User: How can a helical minibinder grip a charged, loop-rich surface that water already solvates well? The target is bacterial diadenosine tetraphosphate (Ap4A) hydrolase.

Target sequence: MAQHPNPCEICARIEKIKAGTDAGFLAELPTGYAVLGDSQFFRGYTVFLCKKPAPDLEDLPPEFRFQFLREMSLVSAAVSKVIKPQKMNVESLGNMVPHLHFHLFPRRLSESEPTKPVWLCAPQGEEAEKWAFDAARDGELISQIRAEIAQVMR

Starting binder: NERERRIRRFLEALLEKLEKLEERLAEMVKKVGSLDQEKLQEFNEAVKRFEEAVEKSDLNEAEIERTFEEIADAFDDLAQEAQEKQAQ

Expert: It must repay the cost of displacing water by pairing charges, making hydrogen bonds and covering exposed nonpolar groups. Here it does so with its first and third helices. The structures are models, so every effect on binding is a prediction, not a measurement.

User: The starting binder is our reference. Its Phe10, in the first helix, rests against target Trp131 and Arg137. What does phenylalanine 10 to glutamate do?

Expert: It is predicted to diminish binding, and the model cannot place the variant reliably. Glutamate could in principle pair with the arginine, but probably cannot replace a ring lying against the tryptophan.

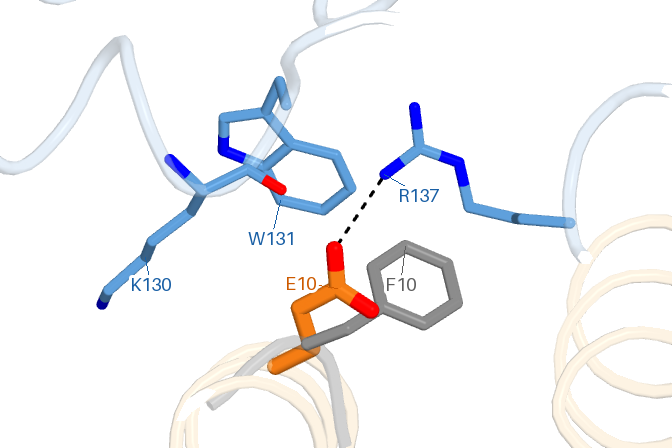
Phenylalanine 10 to glutamate near target Lys130, Trp131 and Arg137, with the old side chain gray, the new one orange and target residues blue. Throughout, dashed lines are the polar contacts of just the one model drawn; only those that persist from model to model count as bonds in the text.

User: What about phenylalanine 10 to glutamine, with alanine 79 to asparagine? Binder Ala79, in the third helix, touches target Leu109.

Expert: The pair is predicted to diminish binding sharply, leaving no dependable pose. Both substitutions put polar amides against nonpolar surfaces, so either could be responsible.

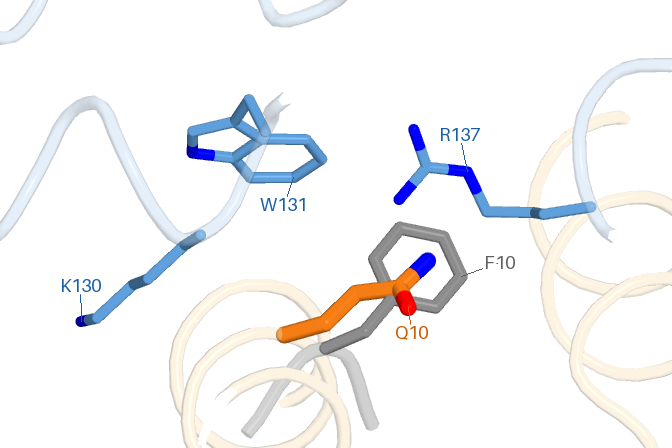
Phenylalanine 10 to glutamine, with target Lys130, Trp131 and Arg137.

User: Next are glutamate 51 to glutamine and alanine 62 to serine. Binder Glu51, in the second helix, has no lasting target contact, and Ala62 grazes target Glu140.

Expert: Predicted binding is essentially unchanged. Gln51 stays off the target, Ser62 brushes target Ala136 and Arg137, and binder Arg24 loses its hydrogen bond to the backbone of target Ser110. Both substitutions seem too peripheral to matter much.

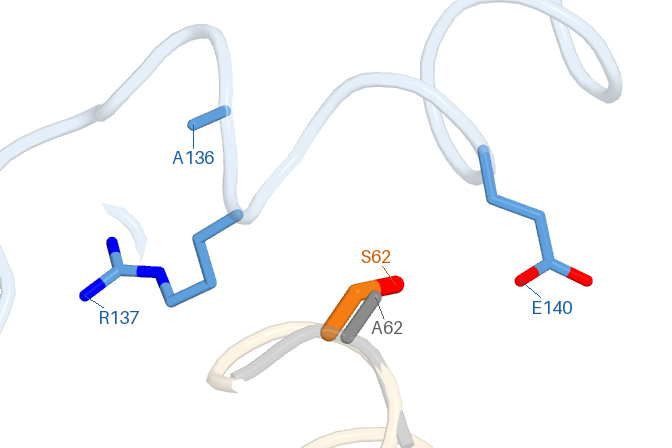
Alanine 62 to serine, with target Ala136, Arg137 and Glu140.

User: And phenylalanine 10 to tyrosine with glutamate 65 to aspartate? Binder Glu65 forms a salt bridge with target Arg43, leans on Arg137 and lies near the like-charged Asp138.

Expert: This variant is predicted to boost binding and becomes the reference. Tyr10 still meets target Trp131 and Arg137, and Asp65 keeps the glutamate's partners. The ring and the charge both survive, but the contacts neither explain the gain nor show which substitution supplies it.

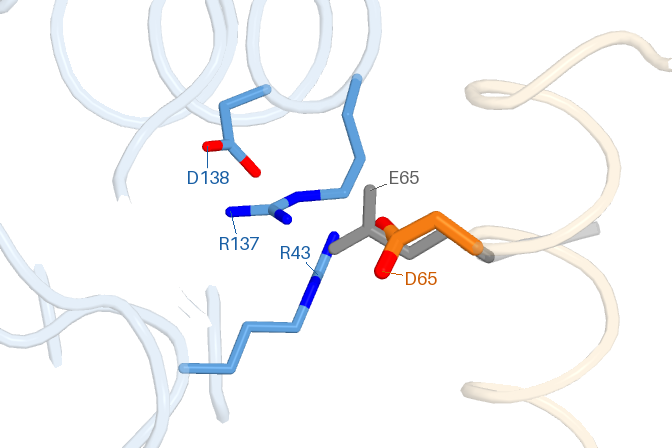
Glutamate 65 to aspartate, with target Arg43, Arg137 and Asp138.

User: What happens with alanine 79 to proline, at the contact with target Leu109?

Expert: It is predicted to diminish binding greatly. Pro79 makes no lasting target contact, and binder Glu16 comes near the like-charged target Glu127. Proline lacks the backbone hydrogen that a helix needs, so it probably distorts this stretch.

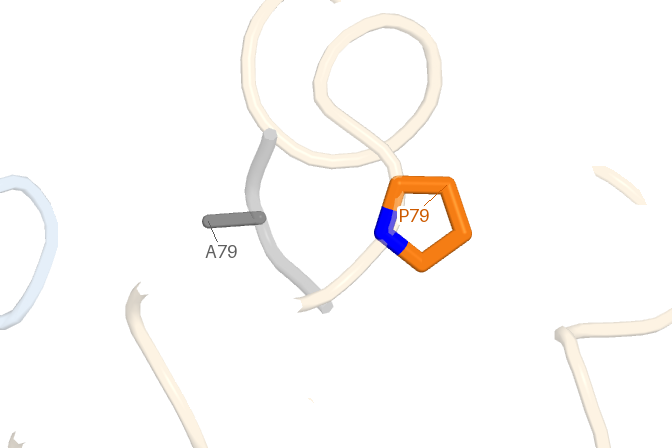
Alanine 79 to proline, with the old binder laid onto the new pose and no target residue close enough to draw.

User: Consider leucine 21 to valine, phenylalanine 75 to histidine and glutamine 80 to arginine. Binder Leu21 touches target Ser110, Phe75 covers Leu109 and Ser110, and Gln80 skims Gln86 and Leu109.

Expert: Together they are predicted to diminish binding. Val21 hardly reaches the serine, while His75 and Arg80 keep the old partners. Among other shifts, hydrogen bonds from binder Arg24 to the target Leu109 backbone and from binder Asp76 to target Ser110 disappear. Shorter or more polar side chains may seat this loop less snugly.

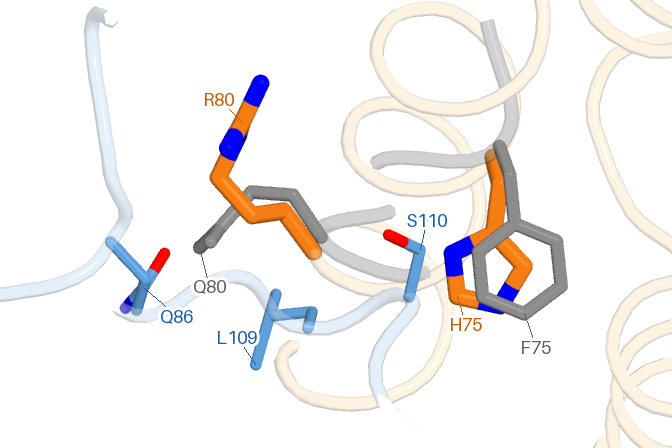
Phenylalanine 75 to histidine and glutamine 80 to arginine, with target Gln86, Leu109 and Ser110.

User: Binder Glu69 lies against target Arg43 and forms salt bridges with it and Arg108. How does glutamate 69 to glutamine fare?

Expert: Predicted binding holds about level, so the reference stays. Gln69 still lies against target Arg43, without the salt bridges. Exposed ion pairs may barely repay their cost in lost hydration.

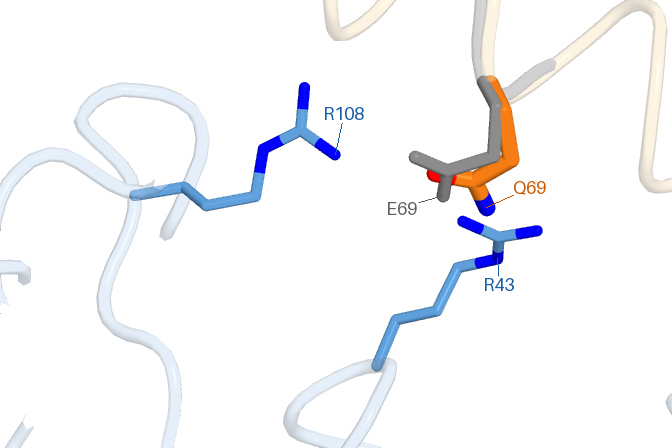
Glutamate 69 to glutamine, with target Arg43 and Arg108.

User: What about arginine 24 to valine, aspartate 73 to glutamate and aspartate 76 to glutamate? Binder Arg24 hydrogen-bonds to the target backbone at Leu109 and Glu111. Both aspartates pair with target Arg108, and Asp76 also bonds to Ser110 and its backbone.

Expert: This combination is predicted to diminish binding severely, and no trustworthy pose emerges. Valine cannot make arginine's side-chain hydrogen bonds, and the longer acids may overshoot their partners, though these effects cannot be separated.

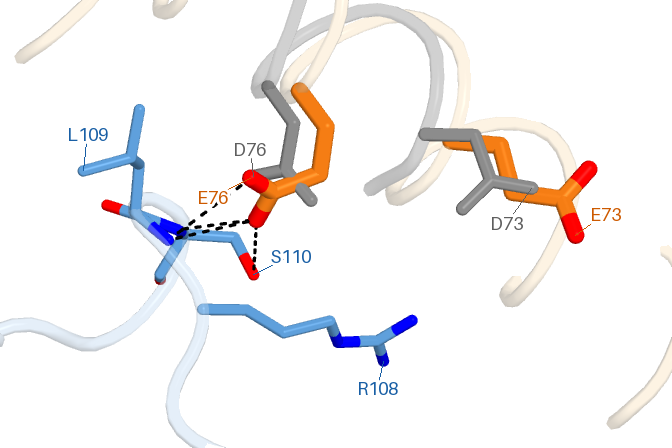
Aspartate 76 to glutamate and aspartate 73 to glutamate, with target Arg108, Leu109 and Ser110.

User: Now take tyrosine 10 to leucine with glutamate 61 to glutamine. Binder Tyr10 spans target Trp131 and Arg137, while Glu61 touches Arg137 and sits near Asp134.

Expert: The variant is predicted to diminish binding markedly. Leu10 touches the tryptophan but not the arginine, Gln61 stays against Arg137, and binder Asp65 loses its salt bridge to target Arg43. A flat ring may span this patch better than a branched chain, although Gln61 could contribute to the loss.

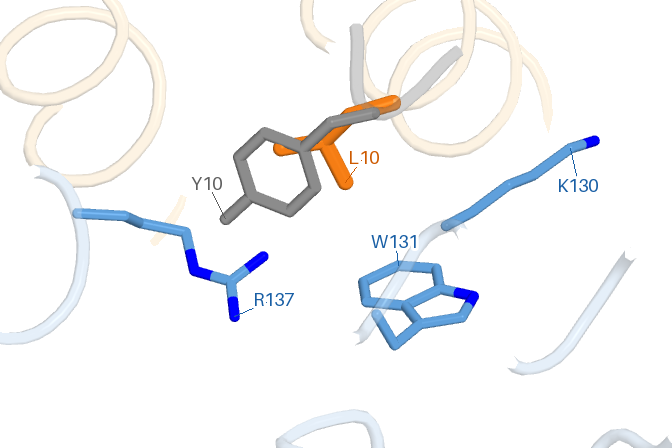
Tyrosine 10 to leucine, with target Lys130, Trp131 and Arg137.

User: And arginine 3 to tryptophan, tyrosine 10 to aspartate and aspartate 65 to glutamine? Binder Arg3 grazes target Asp134 and Ala136, Tyr10 meets Trp131 and Arg137, and Asp65 pairs with Arg43.

Expert: These are predicted to diminish binding steeply, with the placement left uncertain. Losing both the ring and the acid facing target Arg43 is a plausible cause, and the role of Trp3 is unclear.

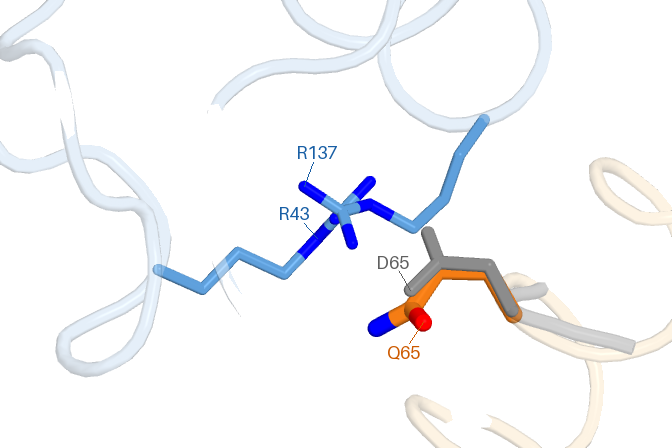
Aspartate 65 to glutamine, with target Arg43 and Arg137.

User: What does aspartate 76 to glycine do alone, given the aspartate's bonds to target Arg108 and Ser110?

Expert: It is predicted to diminish binding by a wide margin. Gly76 merely brushes target Leu109, and the salt bridge and hydrogen bonds are gone. The carboxylate probably anchors this loop, and glycine may also loosen the helix.

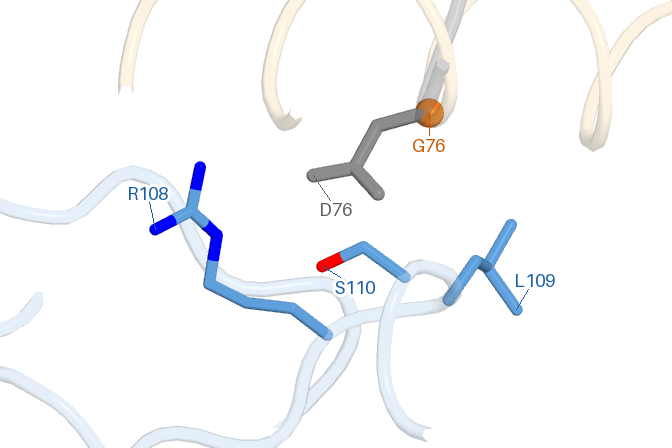
Aspartate 76 to glycine, with target Arg108, Leu109 and Ser110.

User: How about glutamate 61 to glycine? That glutamate rests on target Arg137, close to Asp134.

Expert: This one is predicted to boost binding and is the new reference. Gly61 only skims the arginine. Removing the side chain may relieve crowding and repulsion from target Asp134, even though binder Glu16 now approaches target Glu127.

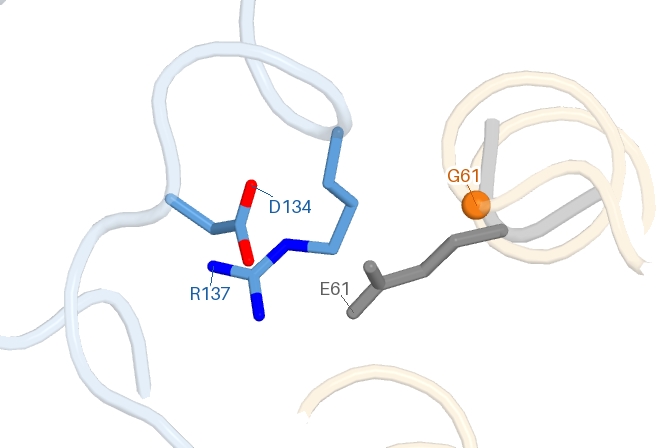
Glutamate 61 to glycine, with target Asp134 and Arg137.

User: Next come tyrosine 10 to aspartate and arginine 24 to asparagine. The tyrosine covers target Trp131 and Arg137, and the arginine bonds to the target backbone from Leu109 to Glu111.

Expert: The pair is predicted to diminish binding heavily, and the model settles on no reliable arrangement. Aspartate offers no ring and asparagine is probably too short to reach the loop, so the first helix may lose its hold at both ends.

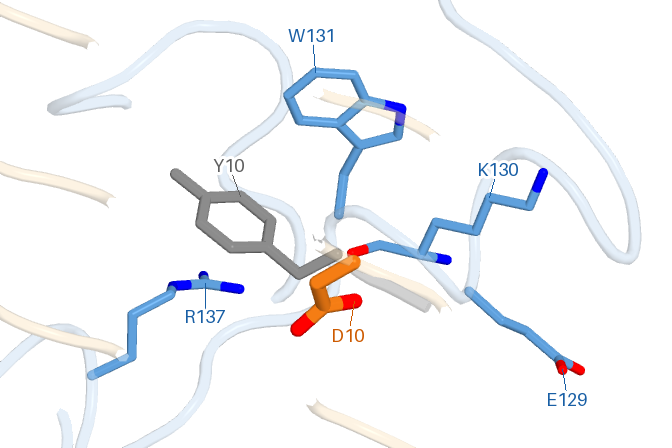
Tyrosine 10 to aspartate, with the variant laid onto the earlier design's pose near target Glu129, Lys130, Trp131 and Arg137.

User: What of lysine 20 to glutamate, glutamate 69 to glutamine and glutamine 83 to leucine? Binder Lys20 has no persistent contact, Glu69 pairs with target Arg43 and Arg108, and Gln83 touches target Leu109.

Expert: The trio is predicted to boost binding and takes over as the reference. Glu20 hydrogen-bonds to target Ser112, and binder Lys17 now bonds to that serine and the Ser110 backbone. Gln69 touches target Arg43 and hydrogen-bonds to Arg108, while Leu83 gives Leu109 a nonpolar partner. Since Gln69 alone is neutral in an earlier reference, the gain plausibly involves Glu20, Leu83 or both.

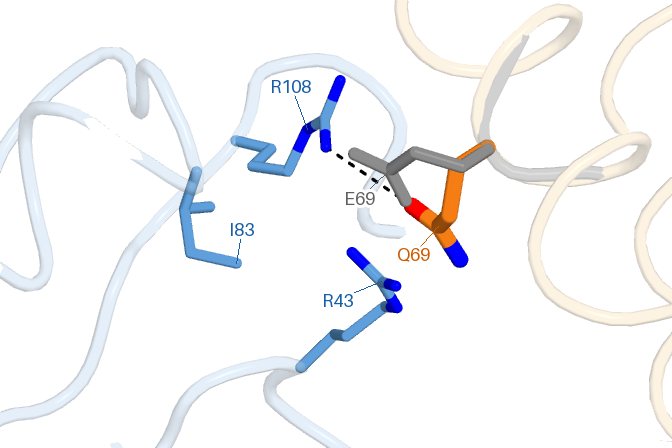
Glutamate 69 to glutamine, with target Arg43, Ile83 and Arg108.

User: Binder Ala62 now sits against target Glu140. What does alanine 62 to serine do by itself?

Expert: It leaves predicted binding much the same, and is not kept. Ser62 lightly touches target Ala136, Arg137 and Glu140, and binder Asp65 loses some contact with target Arg43. This edge seems to accept either small residue.

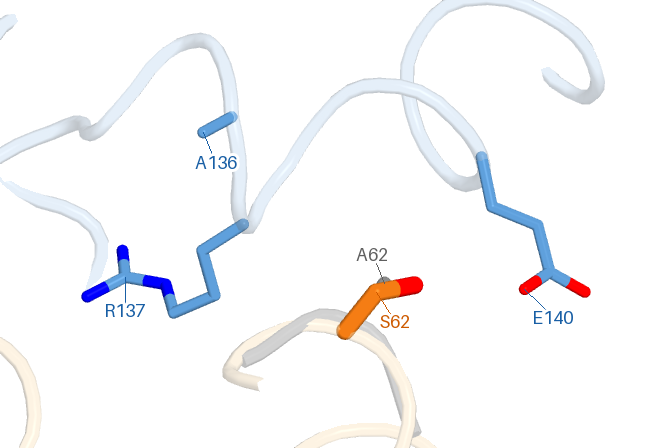
Alanine 62 to serine, with target Ala136, Arg137 and Glu140.

User: And alanine 72 to leucine with aspartate 76 to leucine? Binder Ala72 grazes target Arg108 and Ser110, the residues Asp76 bonds to.

Expert: They are predicted to diminish binding. Leu72 remains marginal, and Leu76 lies against target Leu109 and Ser110, while binder Leu21 loses contact with Ser110 and Phe75 with Leu109. Nonpolar bulk apparently cannot replace the carboxylate's bonds.

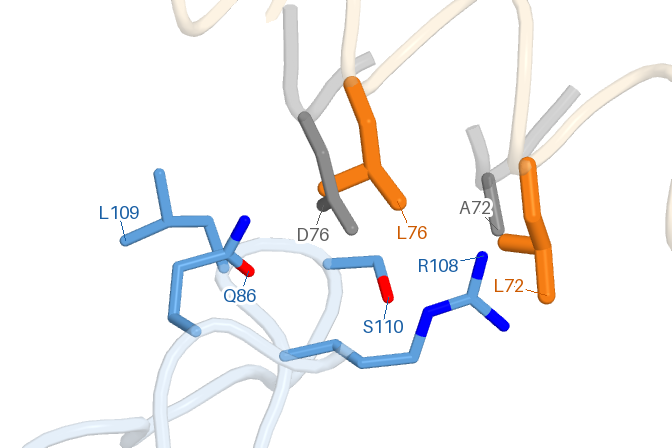
Aspartate 76 to leucine and alanine 72 to leucine, with target Gln86, Arg108, Leu109 and Ser110.

User: What about arginine 6 to histidine, alanine 13 to tryptophan and glycine 61 to tryptophan? Binder Arg6 bonds to target Asp134 and the Phe133 backbone, Ala13 touches Lys130 and Trp131, and Gly61 skims Arg137.

Expert: This variant is predicted to diminish binding substantially. His6 only brushes target Glu129 and Lys130, with binder Arg3 pairing with Asp134 instead. The tryptophans gain no new partners, and binder Leu14 leaves target Trp131. Added bulk may displace the helix, or the lost Arg6 bonds may be responsible.

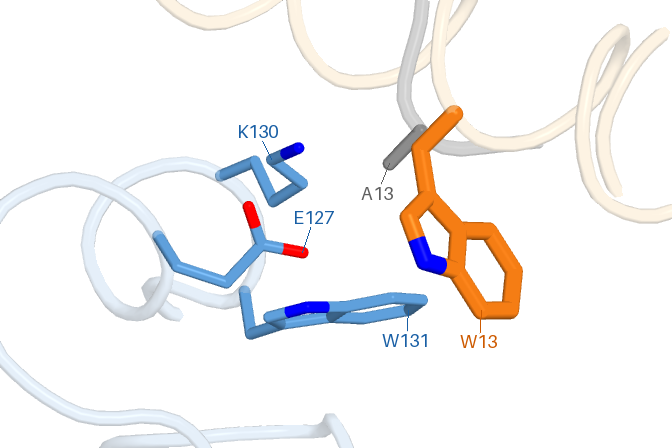
Alanine 13 to tryptophan, with target Glu127, Lys130 and Trp131.

User: Which design is best overall, and what does this target want?

Expert: The current reference, carrying Tyr10, Glu20, Gly61, Asp65, Gln69 and Leu83, is predicted to boost binding greatly over the start, with a confidently modeled interface.

Final binder: NERERRIRRYLEALLEKLEELEERLAEMVKKVGSLDQEKLQEFNEAVKRFEEAVEKSDLNGAEIDRTFQEIADAFDDLAQEALEKQAQ

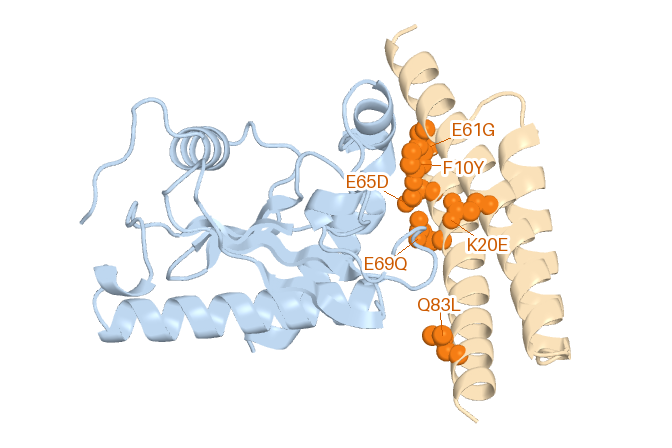
The final complex, with the target pale blue, the binder pale orange and side chains that differ from the start as orange spheres.

The predictions favor an aromatic ring at binder position 10, against target Trp131 and Arg137, and aspartate at 76, bonding to target Arg108 and Ser110. Position 61 does best as glycine, while 69 needs no charge and 62 accepts alanine or serine.

Support is less direct for residues changed only in combination. Among these, the models favor Arg6 facing target Asp134, Arg24 reaching the loop backbone, Glu20 beside target Ser112, acids at 65 and 73 facing target Arg43 and Arg108, and nonpolar Leu21, Phe75 and Leu83 around target Leu109 and Ser110.

They argue against losing the ring at 10 or the aspartate at 76, against proline at 79 and, more tentatively, against bulky side chains at 13 and 61.